# Fitting a minibinder to ribosomal RNA large subunit methyltransferase H

Our starting design is a helical minibinder of 93 residues, set against ribosomal RNA large subunit methyltransferase H from the Patescibacteria group. Every structure and binding verdict here comes from computation rather than experiment.

Target: MNITIISVGKFKESYWREAAAEYEKRLGPYIKLTIHELIEESFGKDDPAEITKAKEAEKILKHIPDRSFVIALDEHGTEFSSVGFSEFLDKKTADGTHVVFVIGGPRGLHAAILERADATISFSQLTFPHQMMRVFLLEQLYRAITIMHGKSYHY

Starting design: HDEDELSADERAELAALRRLSRRIRRRRRSGSRSREAEEDRAEFSRRFERIFDDGSPRGALAALKIQLELLNPADGAARIYAILRRAFEREHQ

Binder helix 4 lies across the target's helices, with I80, I83 and L84 against a largely hydrophobic patch that includes target Y15, W16, A19, Y23 and F136. Binder D75, R79 and R90 form salt bridges with target R143, E139 and E18, respectively. Helices 2 and 3 meet target W16, M132 and the loop from L126 to P129.

Each variant is built on the incumbent, the best design so far. Residues belong to the binder unless marked as the target's.

## 1. D75→E/L84→A

Problem: Compare D75→E/L84→A with the starting design: which binds more tightly?

Solution: The starting design is predicted to, and it stays. The longer E75 loses the salt bridge to target R143. L84 rests against target Y15, W16 and A19, whereas alanine only grazes Y15 and A19. Either loss could be responsible.

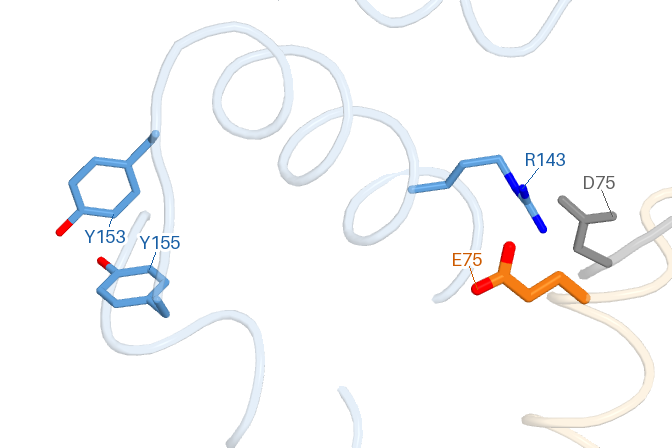
D75→E near target R143, Y153 and Y155, with the old side chain gray, the new one orange and target residues blue. Here and below, any dashes link polar atoms that lie close in one sampled model; the text follows the consensus of the predictions, so the two can differ.

## 2. F52→W/N72→F/G76→S/F88→I

Problem: Will F52→W/N72→F/G76→S/F88→I let the binder engage the target more strongly?

Solution: Yes, predicted binding strengthens, and this becomes the incumbent. The larger W52 ring keeps target W16 and adds Y15 and M132. In a binder loop, F72 packs against target F136, E139 and Q140, where asparagine has no steady partner. S76 hydrogen-bonds to target E139 and R143, while I88 keeps target Y15. Added burial and hydrogen bonding may both contribute.

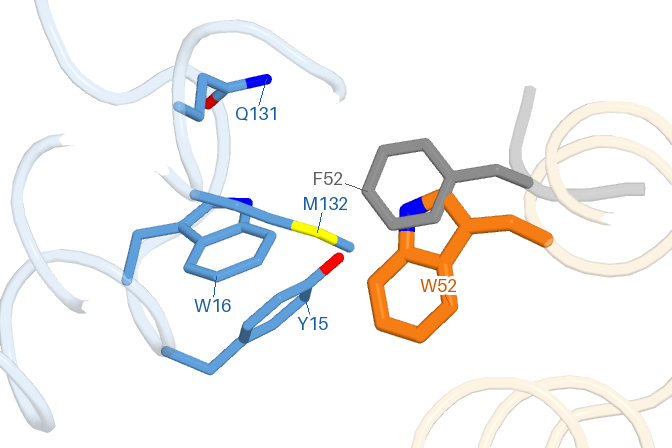
F52→W with target Y15, W16, Q131 and M132.

## 3. R28→Q/L84→W

Problem: R28→Q/L84→W: keep or toss, binding-wise?

Solution: Toss; predicted binding worsens. Q28 gives up only glancing contact with the target loop. W84 keeps target W16 but trades Y15 and A19 for M132 and V135, and I80 loses target F136. The bulky indole may disturb how helix 4 sits.

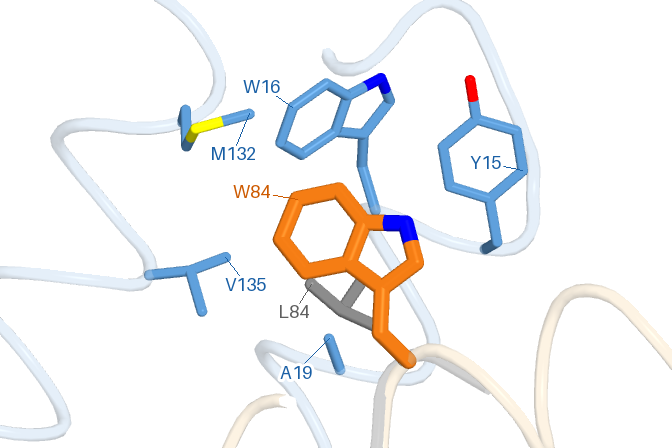
L84→W with target Y15, W16, A19, M132 and V135.

## 4. L71→Y/D75→S

Problem: Would L71→Y/D75→S be a step backward?

Solution: Yes, modelled binding worsens, so the incumbent stays. Y71 gains a hydrogen bond to the backbone of target T127 but loses target F136. S75 offers target R143 a hydrogen bond in place of a salt bridge. The new bonds apparently cannot repay these losses and others along helix 2.

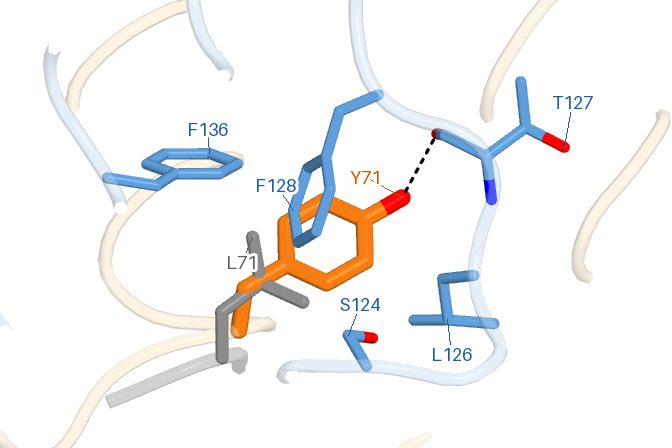
L71→Y with target L126, T127, F128 and F136.

## 5. P73→D/E89→L

Problem: Does P73→D/E89→L gain or lose affinity compared with the incumbent?

Solution: It gains predicted affinity, and both replacements carry forward. Proline merely rests against target R143, while aspartate forms a salt bridge with it, although S76 loses its hydrogen bond to that arginine. Position 89 has no steady target contact either way, so the charge pair is the likelier, though untested, cause.

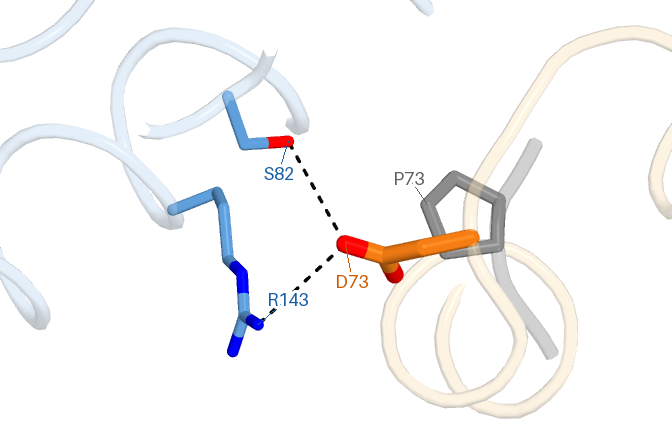
P73→D with target S82 and R143.

## 6. S45→Q/I83→H

Problem: Is S45→Q/I83→H something we would regret ordering?

Solution: Probably; predicted binding gets far worse, and we drop it. The small S45 hydrogen-bonds to target T127, including its backbone, whereas glutamine only brushes target P129. H83 keeps the same neighbours, target A19, E22 and Y23, but its polar ring may suit that site less well.

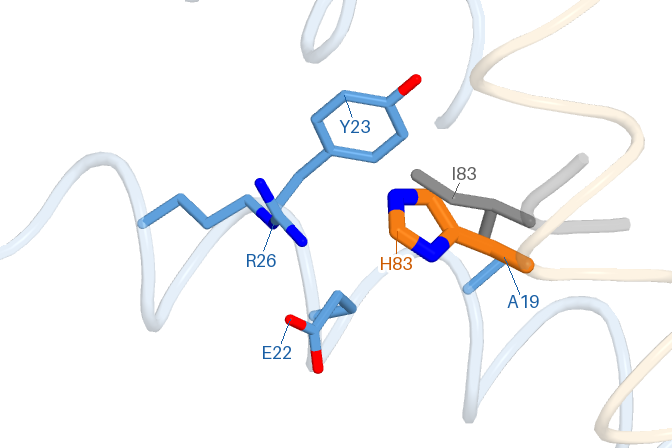
I83→H with target A19, E22, Y23 and R26.

## 7. R41→T/L68→Y

Problem: Which binds more tightly, R41→T/L68→Y or the incumbent?

Solution: The incumbent, by a wide predicted margin. The short T41 keeps target L126 but loses arginine's hydrogen bond and packing with target Q125. S45 also loses its bond to the backbone of target T127. Y68 meets target F136 as leucine does, though its bulk may be hard to accommodate.

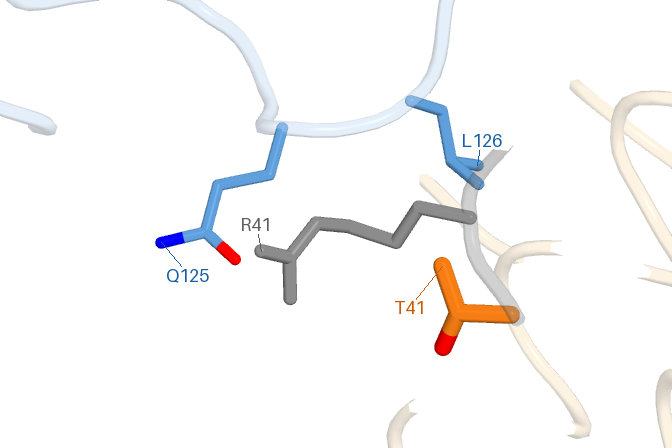
R41→T with target Q125 and L126.

## 8. F44→Q/R90→K

Problem: Will F44→Q/R90→K strengthen the binder's hold?

Solution: No, it is expected to bind about as strongly, so the incumbent stays. Q44 still lies against target L126, and K90 preserves the salt bridge to target E18. Each seems able to do its predecessor's job.

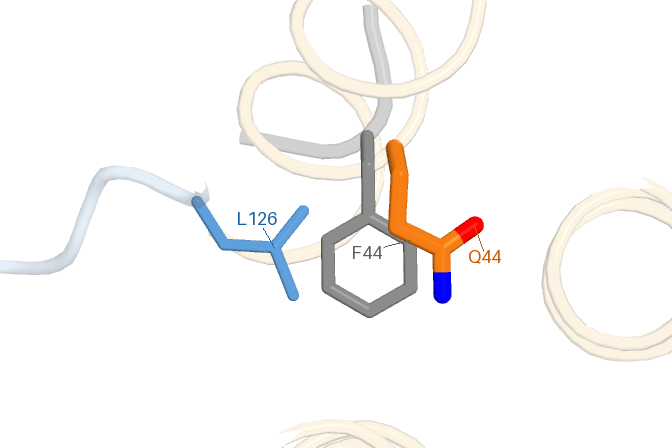
F44→Q with target L126.

## 9. Q67→E/R90→W

Problem: Q67→E/R90→W: keep or toss?

Solution: Either; computed binding is about the same, and we retain the incumbent. Like glutamine, E67 only skims target F128, M132 and F136. W90 abandons the salt bridge to target E18, while R86 gains one to target E22. The lost bridge may matter little, or the new one may compensate.

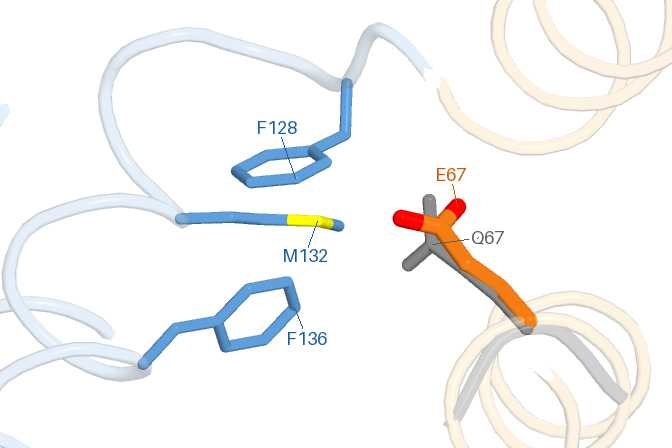
Q67→E with target F128, M132 and F136.

## 10. L71→I/I80→L

Problem: Would L71→I/I80→L set this binder back?

Solution: No, it is a predicted step forward and our new incumbent. I71 keeps target L126 and exchanges F136 for S124 and F128. L80 keeps target F136 and E139 and adds Y23. Leucine and isoleucine are isomers, so the benefit probably lies in how their branching fits the surface.

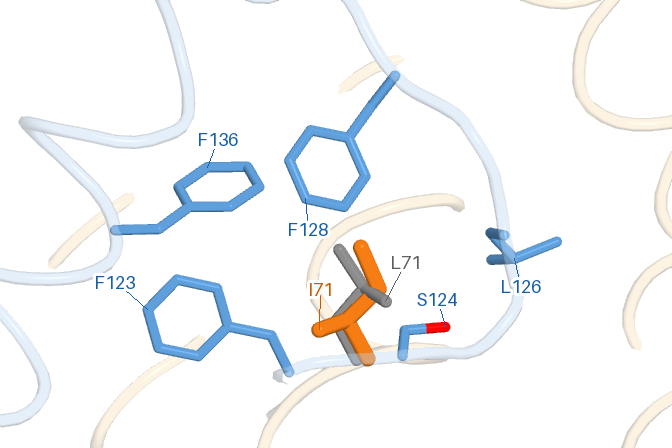
L71→I with target S124, L126, F128 and F136.

## 11. F48→L/F72→M

Problem: Does F48→L/F72→M gain or lose affinity?

Solution: It loses predicted affinity and is set aside. L48 no longer reaches target P129 and M132, and W52 loses target M132 too. M72 holds target F136 but not Q140. Broad aromatic rings seem to cover these surfaces better.

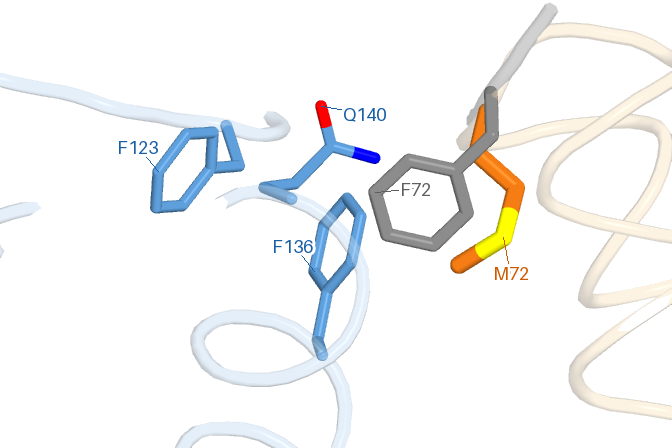
F72→M with target F123, F136 and Q140.

## 12. I71→M/I83→L/L84→Y/A87→D

Problem: Would we regret ordering I71→M/I83→L/L84→Y/A87→D?

Solution: Probably; modelled binding is far worse, so nothing carries forward. M71 trades target L126 for F136, and both L83 and Y84 lose target A19. Where alanine fits against target Y15 and E18, D87 puts a negative charge beside that glutamate. Repulsion and poorer packing plausibly add up.

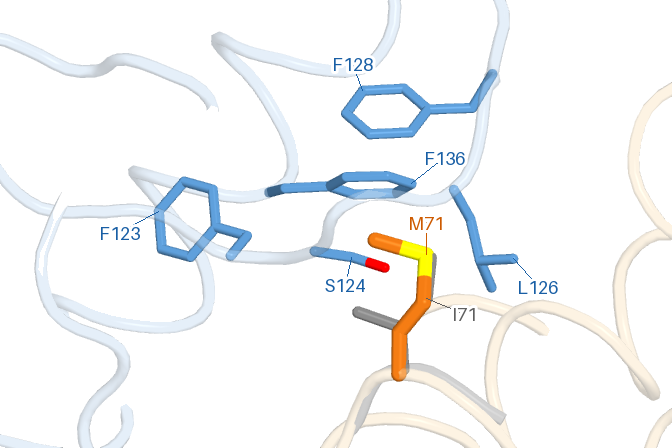
I71→M with target S124, L126, F128 and F136.

## 13. R79→I/E91→D

Problem: Compare R79→I/E91→D with the incumbent: which binds more tightly?

Solution: The incumbent does, by prediction. I79 escapes the like charges of target R26 and R143, but forfeits the salt bridge to target E139 and packing against Y142. D91 reproduces glutamate's contacts, including the hydrogen bond to target S14, so suspicion falls mainly on position 79.

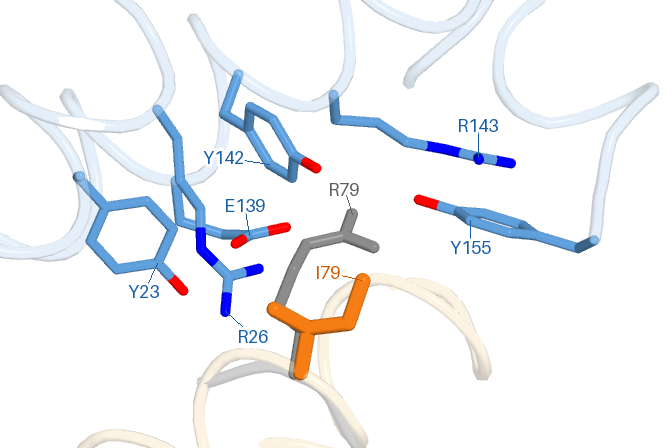
R79→I with target R26, E139, Y142 and R143.

## 14. L14→I/Q67→L

Problem: Will L14→I/Q67→L let the binder engage more strongly?

Solution: Yes, computed binding improves, and this variant takes over. L67 settles against target M132, which glutamine scarcely reaches, although I71 loses target L126. Position 14 makes no steady target contact, so the likely explanation is a nonpolar side chain meeting a nonpolar patch.

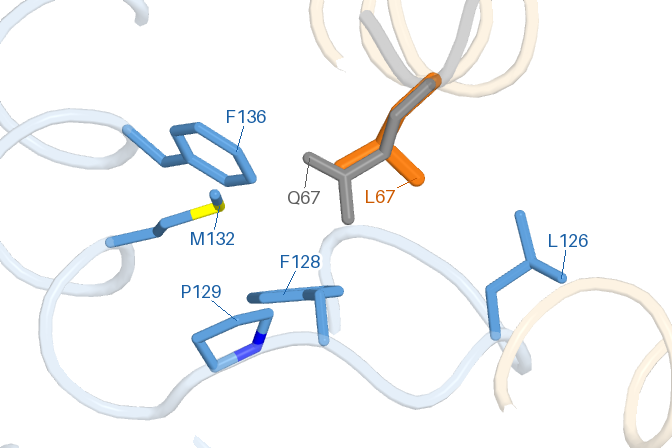
Q67→L with target F128, M132 and F136.

## 15. R29→A/A74→P

Problem: R29→A/A74→P: keep or toss, for binding?

Solution: Either; predicted binding is essentially unaffected, and the incumbent stays. Neither position holds a steady target contact before or after. L80 picks up target V135, with no evident benefit.

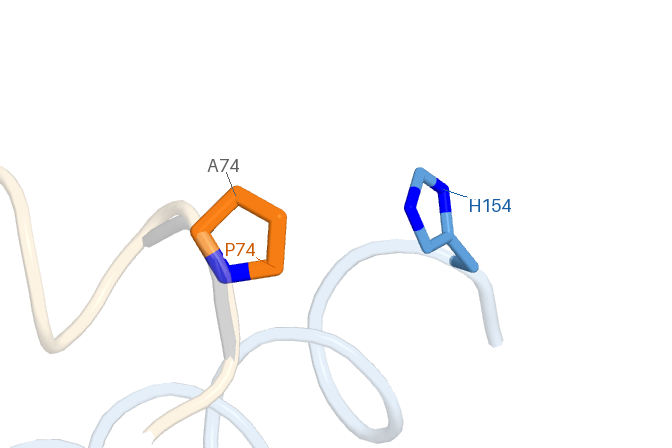
A74→P with target H154.

## 16. F72→L/L84→I

Problem: Would F72→L/L84→I be a step backward?

Solution: Yes, predicted binding weakens, and we discard it. F72 spans target F123, F136 and Q140, while leucine only grazes Q140. I84 keeps target W16 but loses A19. Both replacements thin the packing, which probably explains the decline.

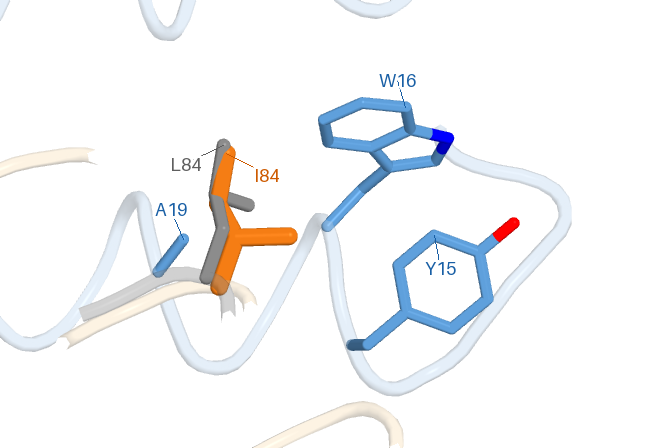
L84→I with target Y15, W16 and A19.

## 17. F48→N/L64→F

Problem: Does F48→N/L64→F gain or lose affinity against the incumbent?

Solution: It loses modelled affinity and is not kept. F64 reaches target W16, M132 and F136, where leucine only brushes M132. The small, polar N48, however, gives up target P129 and M132. That loss may outweigh the new packing, or F64 may itself crowd the interface.

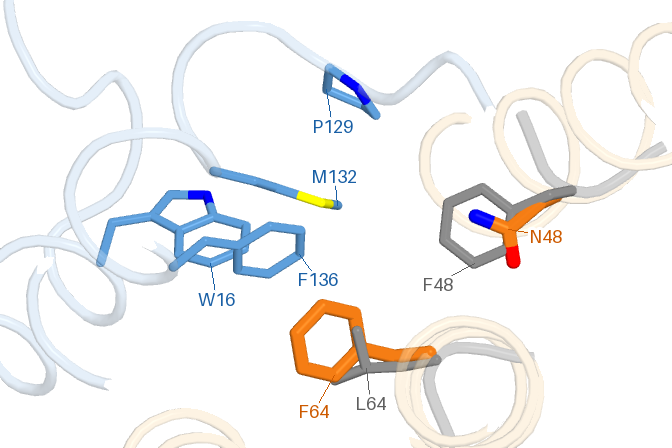
L64→F and F48→N with target W16, P129, M132 and F136.

## What this target wants

The best design is variant 14, which also carries the replacements of variants 2, 5 and 10. It is predicted to bind far better than the start, with a confidently modelled interface.

Final design: HDEDELSADERAEIAALRRLSRRIRRRRRSGSRSREAEEDRAEFSRRFERIWDDGSPRGALAALKILLELIFDADSAARLYAILRRAILREHQ

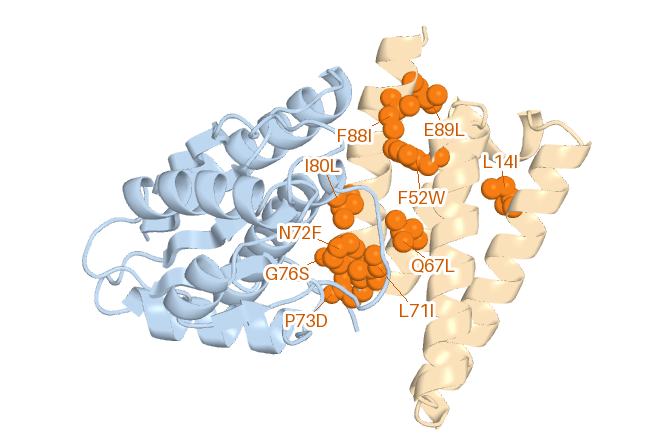
The final complex, with the target pale blue, the binder pale orange and side chains that differ from the start as orange spheres.

The predictions favor a closely fitted hydrophobic centre, although replacements always come in groups here, so individual roles remain inferences. Aromatic rings suit binder positions 48, 52 and 72: F48 on target P129 and M132, W52 on target Y15, W16 and M132, and F72 on target F123, F136 and Q140. Branched aliphatic side chains fill in around them, with L67 on target M132, I71 on the target loop, L80 on target Y23 and F136, and I83 and L84 over target A19.

Around that centre, the predictions favor matched polar partners: aspartates at 73 and 75 for target R143, S76 and R79 for target E139, and R41 and S45 for target Q125 and T127. Positions 44 and 90 appear tolerant.

They argue against removing the rings at 48 and 72, breaking those polar pairs, putting tyrosine at 68 or 71, or placing an acid at 87 beside target E18. Shape appears to count as much as hydrophobicity, since every variant that replaces I83 or L84, even with an isomer, is predicted to bind less well.